The target is a bacterial DUF3850 domain-containing protein, possibly just one domain of it: MARHELKILPQYFDAQLSGAKPFEVRCFDRDYQVGDEILLREIHPPYNVARPGAYTGRTILLIITYLLSGHDFEGIATGYVVLGTKFIAEAVSPNETKN

The starting antibody Fv, numbered sequentially along its heavy (H:) and light (L:) chains, with unprefixed residues reserved for the target: VH: EVQLQESGPSLVKPSQTLSLTCSVTGDSVTNREWSWIRKFPGNKLEYMGYILDFGHTFYHPSLKSRISITRDTSKNQYYLQLNSVTTEDTATYYCARGNLDYWGQGTSVTVSS VL: DIVLTQSPATLSVTPGDSVSLSCRASQSSTKKVHWYQQKSHESPRLLIKYTNKLESGIPSRFSGSGSGTDFTLSINSVETEDFGMYFCQQWKGPAATFGGGTKLEIK

Co-folded model of the target and the binder:
Amino acid sequence: MARHELKILPQYFDAQLSGAKPFEVRCFDRDYQVGDEILLREIHPPYNVARPGAYTGRTILLIITYLLSGHDFEGIATGYVVLGTKFIAEAVSPNETKN
Amino acid sequence: EVQLQESGPSLVKPSQTLSLTCSVTGDSVTNREWSWIRKFPGNKLEYMGYILDFGHTFYHPSLKSRISITRDTSKNQYYLQLNSVTTEDTATYYCARGNLDYWGQGTSVTVSS
Amino acid sequence: DIVLTQSPATLSVTPGDSVSLSCRASQSSTKKVHWYQQKSHESPRLLIKYTNKLESGIPSRFSGSGSGTDFTLSINSVETEDFGMYFCQQWKGPAATFGGGTKLEIK
């Protein structure tokens, strides 16, 4: 069991949180496994004037329930993976909540 | 037509760094998955790792401390660097694309004093 | 983690025989197996992708099947150009794992 920290933009963070996007599409640059955790850390977009690319303090904890890669499914580009996810928890950094 | 061609030294001394080049024609190294594989004496194939579009890489855990895969998009080439070689790294090295649908011809590398 | 065991290690046949080459994965999964041919002094050539899909340009006498732990490459009526090494391959996450190979040789 491993935990993978991944960055996410606010609109996709909100889609994960609402349940509309129970998956992640990522570069297969690490050994994702079913049962691993994903800690999604929300970032400000790079075009944000005040804090480009900085963490907002919001996080979502997910667990990987399914894994489909281009290595095993011809319709997905090789080097990419679709991770089916189950929502576990949301958290806000104590630093961000004090403000 | 996609073609891959390996090049580099055929002899490397122990403890040195093995550096190989894969030259690609008919496709761009900025796209897809570009891999290195080696074949040991005795016909054992070992997957080493790849580089993806945008420069993301994956390295086999057994090699992670010694391997580097890079590319030069202007030359349409990608590279293998394997540090601290031993005689156990003697093999034929191949570059390959995607789900390994195109392979280079292979280049034989001997690690010897 | 994944070991692919190919059997037999060597298969001696006469041209015209039909043969099956075995690849067994150490762990059952929904993953696919890919098959490669390597003739002497050549690089590997993809024959079968995703367990049962024939690669473009490969003769139809080659076919693949299997699931779970047991996978098979079949050659219907072996031709003289078919002699050589055959490897199966499966992806374990982002890494490829290869079988030890089966040598197909003339009897």
């Amino acid at each position: 069991m491993a935990r993978h920290e991944l960055k996410i933009l606010p609109q996709y963070f909100d889609a994960q949180l609402s349940g509309a996007k129970p998956f992640e599409v990522r570069c297969f640059d690490r050994d994702y496994q079913v049962g691993d955790e994903i800690l999604l850390r929300e970032i400000h977009p790079p075009y944000n004037v005040a804090r480009p690319g900085a963490y907002t303090g919001r996080t979502i904890l997910l667990i990987i329930t399914y894994l489909l890669s281009g290595h095993d499914f011809e319709g997905i580009a090789t080097g990419y993976v679709v991770l089916g996810t189950k929502f576990i928890a949301e958290a806000v950094s104590p630093n961000e909540t004090k403000n | 037509e996609v073609q891959l061609q390996e090049s580099g030294p055929s002899l490397v001394k122990p403890s040195q760094t093995l550096s190989l080049t894969c030259s690609v024609t008919g496709d761009s190294v900025t796209n897809r998955e570009w891999s290195w594989i080696r074949k040991f004496p005795g016909n054992k194939l070992e997957y080493m790792g790849y580089i993806l579009d945008f420069g993301h890489t994956f390295y086999h855990p057994s090699l992670k401390s010694r391997i580097s895969i890079t590319r030069d998009t202007s030359k349409n080439q990608y590279y293998l660097q394997l540090n601290s070689v031993t005689t156990e790294d003697t093999a034929t090295y191949y570059c390959a694309r995607g789900n390994l649908d195109y392979w280079g011809q292979g280049t034989s590398v001997t690690v010897s004093s | 983690d994944i070991v692919l065991t190919q059997s037999p290690a060597t298969l001696s046949v006469t041209p015209g025989d039909s043969v099956s080459l075995s690849c067994r994965a150490s762990q059952s999964s929904t993953k696919k197996v890919h098959w490669y041919q390597q003739k002497s002094h050549e690089s590997p050539r993809l024959l079968i992708k995703y367990t049962n899909k024939l690669e473009s340009g490969i003769p139809s006498r080659f076919s693949g099947s299997g699931s779970g732990t047991d996978f098979t490459l079949s050659i219907n009526s072996v031709e003289t150009e078919d002699f050589g090494m055959y490897f199966c391959q499966q992806w374990k996450g982002p890494a490829a794992t290869f079988g030890g190979g089966t040598k197909l040789e003339i009897k």

All structures and effects on binding described here are computed, and none has been tested in an experiment.

Round 1 changes Y to K at position L:50, in CDR-L2, and predicted binding is essentially unchanged. The tyrosine lies along the target loop from H71 to E74 and hydrogen bonds to the G70 backbone. Lysine trades this for a salt bridge with E74, while L:K31 and L:K32 loosen their hold on D72. The new charge pair may roughly offset the losses, and the starting design stays.

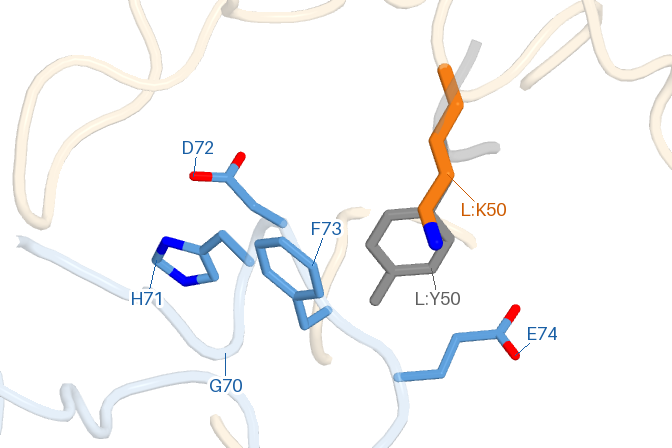
Y to K at L:50 beside G70 through E74, with the old side chain gray, the new one orange and target residues blue. Only one of the repeated predictions is pictured each time, with dashes for its possible hydrogen bonds; the discussion ignores those that don't recur across predictions.

Round 2 pairs T to N at position H:57 with G to N at position L:93, and the calculation disfavors the pair. Either residue at H:57 only grazes D29. In CDR-L3, the glycine's backbone hydrogen bond to H71 gives way to asparagine bonds with S69, H71 and D72, plus contact with F28. However, the L:K32 bond to D72 and the L:Y50 bond to G70 disappear. The added side chain may unsettle its neighbors, though neither mutation can be blamed separately.

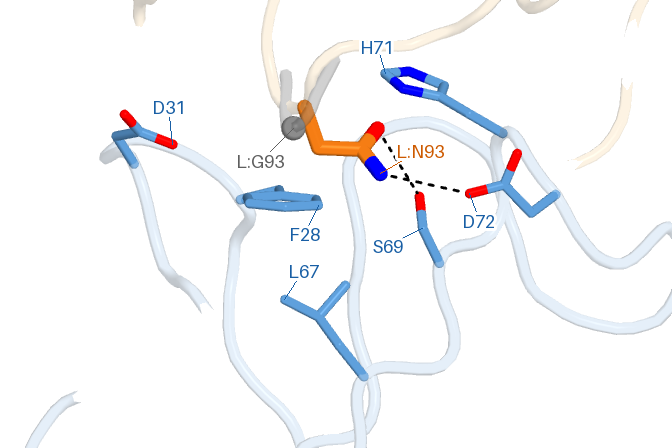
G to N at L:93, with F28, S69, H71 and D72 among the target residues shown.

In round 3, T to Y at position H:57, in CDR-H2, is predicted to strengthen binding. Like threonine, the tyrosine hardly reaches D29. Nearby, H:L52 takes over from H:D53 in resting against Y80. These small shifts do not clearly explain the gain, but the mutation is kept in the best design so far.

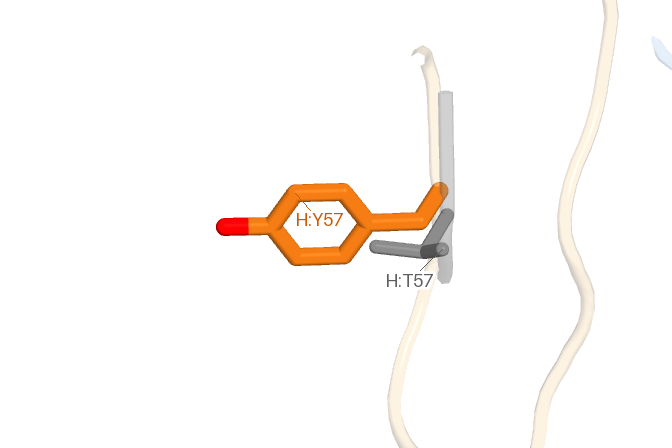
T to Y at H:57, with no target residue near enough to draw.

Round 4 combines H to N at position H:56 with N to S at position L:52, leaving predicted binding about the same. H:56 still touches C27 but loses its hydrogen bond to D29, and L:52 makes no lasting target contact in either form. Elsewhere, H:N99 gains a bond to the H71 backbone as L:Y50 loses its bond to G70. Neither mutation is kept.

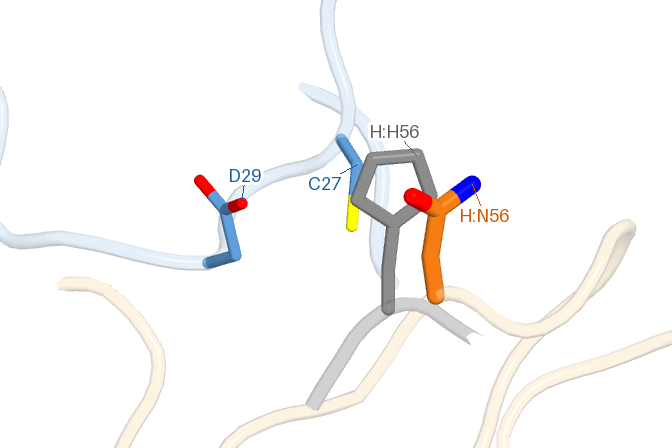
H to N at H:56 near C27 and D29.

Round 5 tries H to N at position H:56 alone, and predicted binding is again unchanged. The smaller asparagine preserves the C27 contact without bonding to D29, suggesting that the histidine's hydrogen bond adds little in this setting. The round 3 design remains in place.

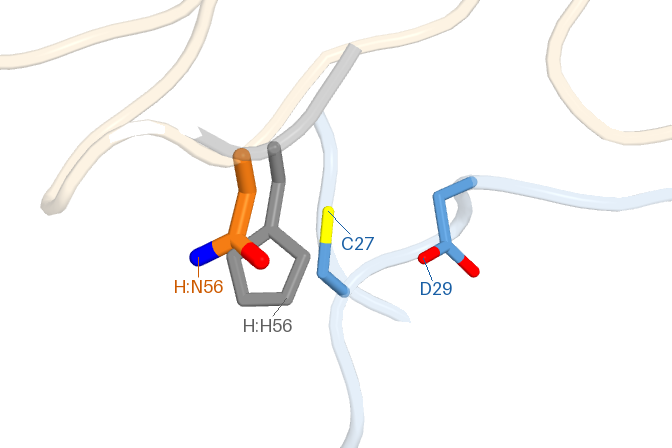
The single H to N mutation at H:56, with C27 and D29.

Round 6 changes K to I at position L:92, in CDR-L3, with no real effect on predicted binding. The lysine's salt bridge to D31 goes, and isoleucine finds no stable partner. Salt bridges open to water often contribute little, which could be the case here. The mutation is not adopted.

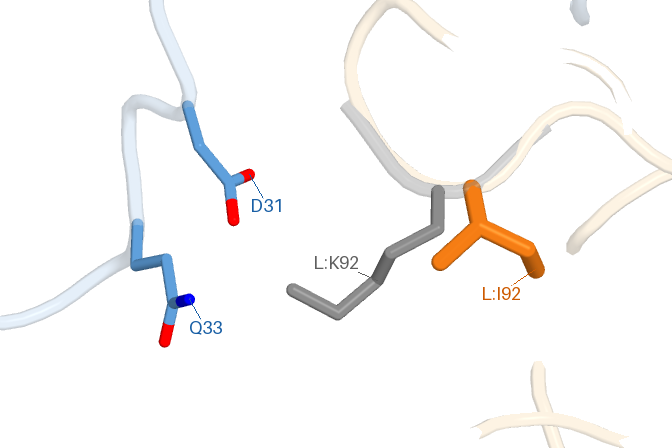
K to I at L:92 near D31 and Q33.

In round 7, P to K at position L:94 is strongly disfavored by the calculation. The proline nestles against F28, R30 and D31. With lysine, the model cannot place the antibody reliably, so there are no new contacts to interpret. Proline's compact, rigid ring plausibly both shapes CDR-L3 and fits this patch, and it stays.

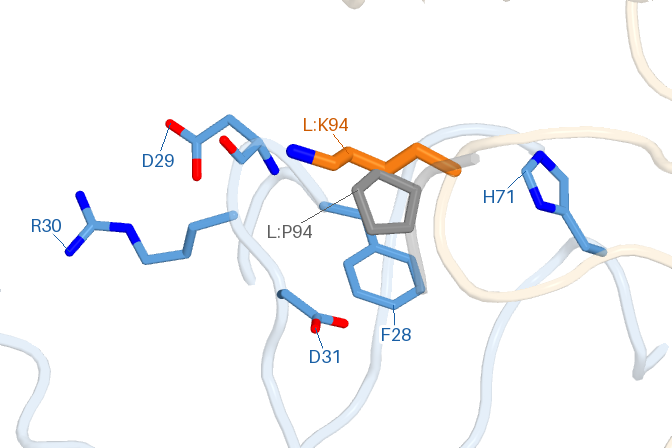
P to K at L:94 among F28, D29, R30, D31 and H71.

Round 8 makes two mutations, Y to N at position L:50 and W to Y at position L:91, and predicted binding is reduced. The new L:Y91 still meets H71, but the short asparagine only skims the loop that L:Y50 covered. L:K31 and L:K32 also let go of D72. Unlike the lysine of round 1, asparagine brings no salt bridge in exchange, though the smaller ring at L:91 may share responsibility. Both are dropped.

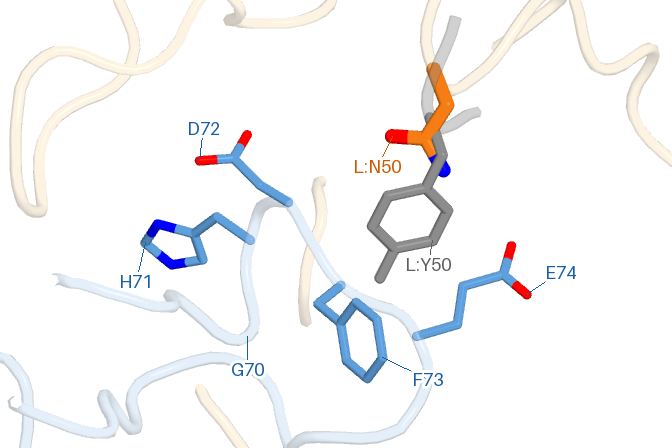
Y to N at L:50 alongside G70 through E74.

Round 9 changes D to P at position H:53, in CDR-H2, and the calculation favors it. Aspartate's hydrogen bond to Y80 is replaced by a faint touch, and H:L52 slips away from C27 and Y80, while H:Y50 gains contact with H71. Proline may steady the loop, or removing a negative charge may suit this acidic site; the contacts alone do not settle it. This becomes the best design so far.

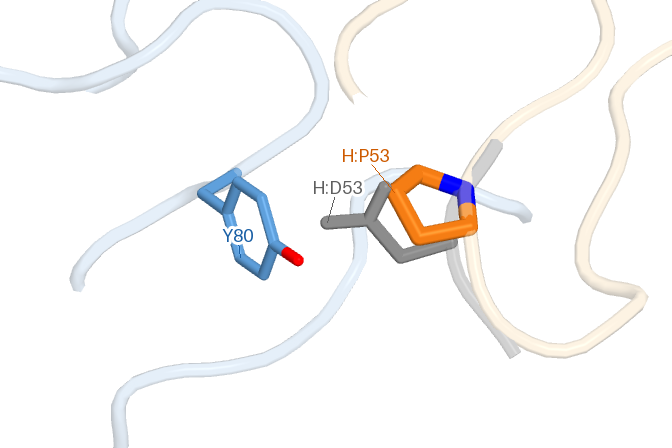
D to P at H:53 next to Y80.

Next door, round 10 tries F to D at position H:54, which is predicted to weaken binding. The phenylalanine has no consistent target contact, and aspartate merely brushes C27 and Y80. H:E33 gains a hydrogen bond to T78 and H:L52 regains C27, but both H:Y50 and L:Y50 lose contact with H71. The cost may therefore be indirect, and the mutation is set aside.

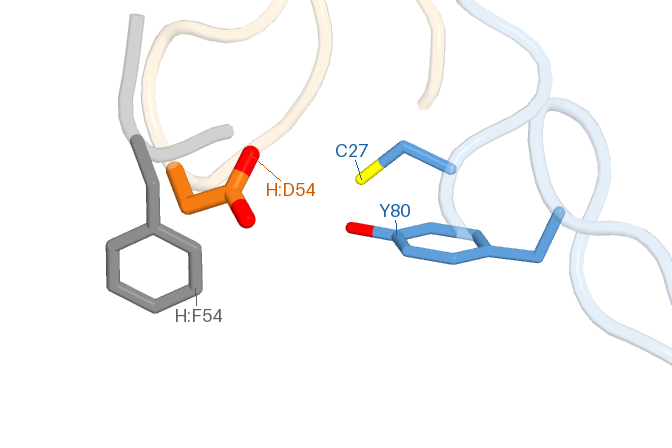
F to D at H:54 near C27 and Y80.

Predicted binding is reduced in round 11, with G to A at position L:93. Alanine touches F28 but forfeits the backbone hydrogen bond to H71, and a new salt bridge between L:K31 and D72 does not make up for it. Together with round 2, this suggests that glycine's small size or backbone freedom lets the loop approach H71 properly. Glycine stays.

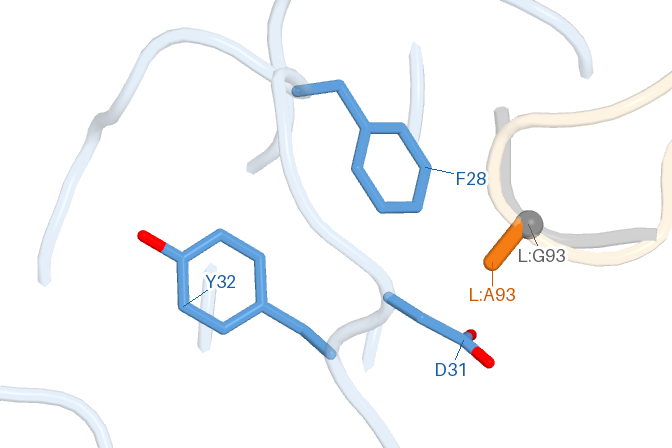
G to A at L:93 with F28, D31 and Y32.

Round 12 changes Y to F at position L:50, and predicted binding holds steady. Removing the hydroxyl costs the G70 hydrogen bond and the H71 contact, but the ring still covers D72, F73 and E74, and L:K31 forms a salt bridge with D72. The hydroxyl appears dispensable, although the result gives no reason to replace tyrosine.

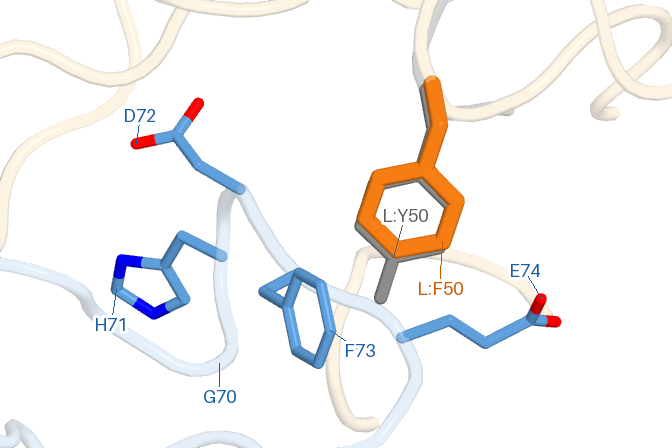
Y to F at L:50 against G70 through E74.

Round 13 brings together F to D at position H:54 and H to N at position H:56, and predicted binding is improved. H:D54 now rests against C27, despite lying near the like-charged D29. H:N56 leaves the C27 contact that histidine made and sits against D29, keeping a hydrogen bond to it. H:L52 also settles onto C27, F28 and D29.

Alone, the aspartate was disfavored and the asparagine was neutral, the latter before H:P53 was introduced. The gain seems to come from the combination, perhaps because two smaller side chains let CDR-H2 sit closer. Both join the best design so far.

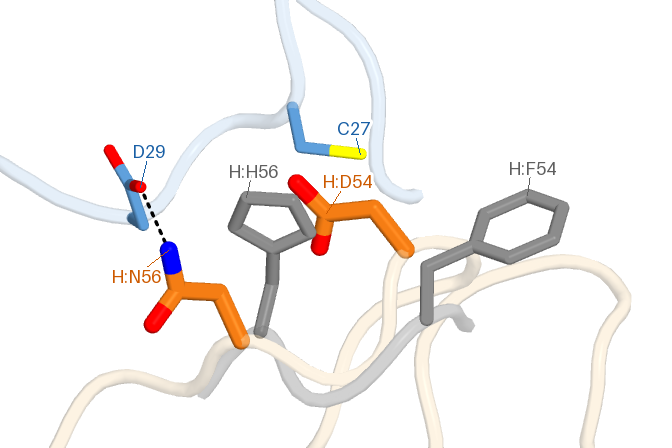
F to D at H:54 and H to N at H:56, beside C27 and D29.

In round 14, W to S at position L:91 is disfavored by the calculation. Serine still touches H71, but offers far less surface than tryptophan, and H:N99 loses its own contact with that histidine. A large ring here probably helps enclose H71, so tryptophan is retained.

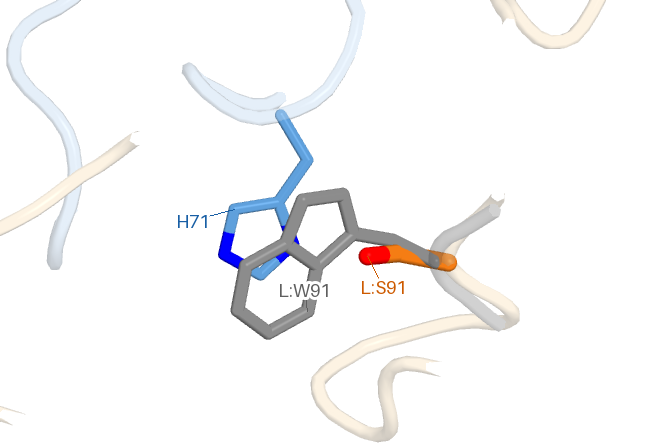
W to S at L:91 next to H71.

Round 15 changes K to G at position L:32, in CDR-L1, and is predicted to weaken binding. Lysine lies against D72 and hydrogen bonds to it through the backbone; glycine does neither. The bonds from L:H34 to H71 and from L:Y50 to G70 vanish too. Glycine could in principle make the same backbone bond, so the lysine side chain likely helps hold things in position. It stays.

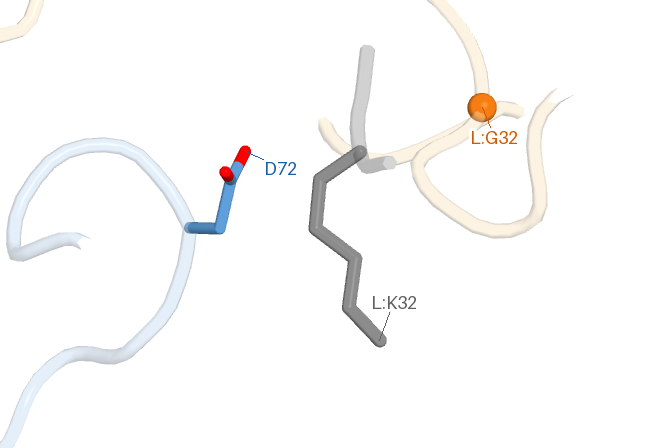
K to G at L:32 beside D72.

With G to N at position H:98, in CDR-H3, round 16 sharply reduces predicted binding. Glycine scarcely contacts T78, whereas asparagine hydrogen bonds to it, and H:N99 gains a bond to the H71 backbone. Yet H:E33 loses close contact with G79, H:Y50 with H71, and H:L52 with F28. The side chain may crowd the interface or distort this short loop, outweighing the new bonds. It is discarded.

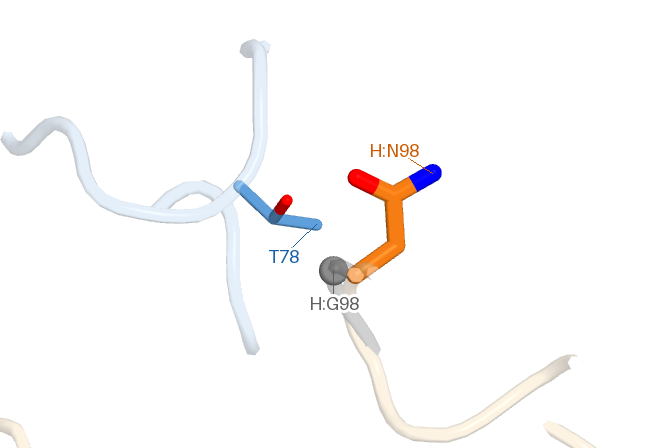
G to N at H:98 near T78.

Round 17 pairs Y to L at position H:50 with K to N at position L:31, and the calculation disfavors the result. Leucine makes neither the tyrosine's hydrogen bond to the F28 backbone nor its contact with H71, and asparagine does not hold D72. L:K32 also releases D72, and L:H34 loses its bond to H71. The losses span both chains and cannot be assigned to one mutation. Neither is kept.

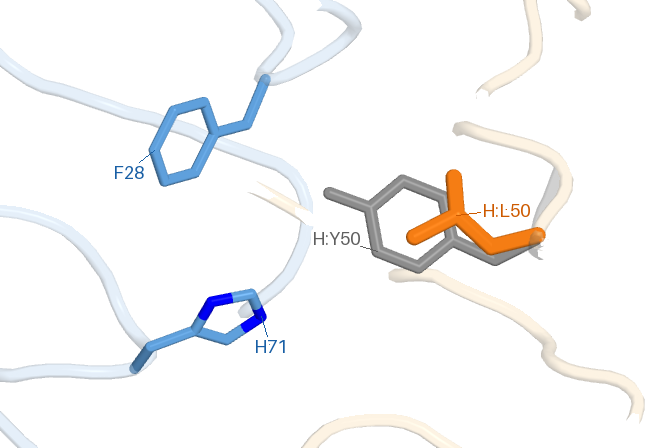
Y to L at H:50 with F28 and H71.

The best design overall comes from round 13 and carries H:P53, H:D54, H:N56 and H:Y57, all in CDR-H2. Its predicted binding is greatly improved over the start, with moderate confidence in the modeled interface.

Its sequence is: VH: EVQLQESGPSLVKPSQTLSLTCSVTGDSVTNREWSWIRKFPGNKLEYMGYILPDGNYFYHPSLKSRISITRDTSKNQYYLQLNSVTTEDTATYYCARGNLDYWGQGTSVTVSS VL: DIVLTQSPATLSVTPGDSVSLSCRASQSSTKKVHWYQQKSHESPRLLIKYTNKLESGIPSRFSGSGSGTDFTLSINSVETEDFGMYFCQQWKGPAATFGGGTKLEIK

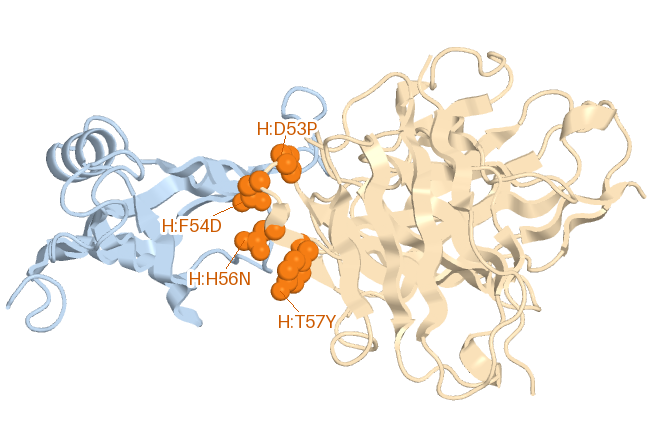
The final complex, with the target pale blue, the antibody pale orange and the mutated side chains as orange spheres.

For this target, the predictions favor a binder that surrounds H71 and follows the acidic loop beside it. H:E33, L:H34 and the L:G93 backbone supply hydrogen bonds to H71, while H:Y50, H:N99 and the large ring of L:W91 close around it. L:K32 holds D72, and L:K49 and L:K53 pair with E74. L:50 accepts an aromatic ring or a lysine, and the L:92 salt bridge looks optional.

Around C27 through D31, the calculation favors proline at L:94 and a compact CDR-H2, with leucine at H:52, proline at H:53, and aspartate at H:54 only in company with asparagine at H:56. Tyrosine at H:57 helps for reasons that remain unclear. It disfavors side chains at the glycines L:93 and H:98, lysine at L:94, and trimming L:W91 to serine or L:K32 to glycine. A new hydrogen bond is not predicted to pay off here when it disturbs the fit around H71.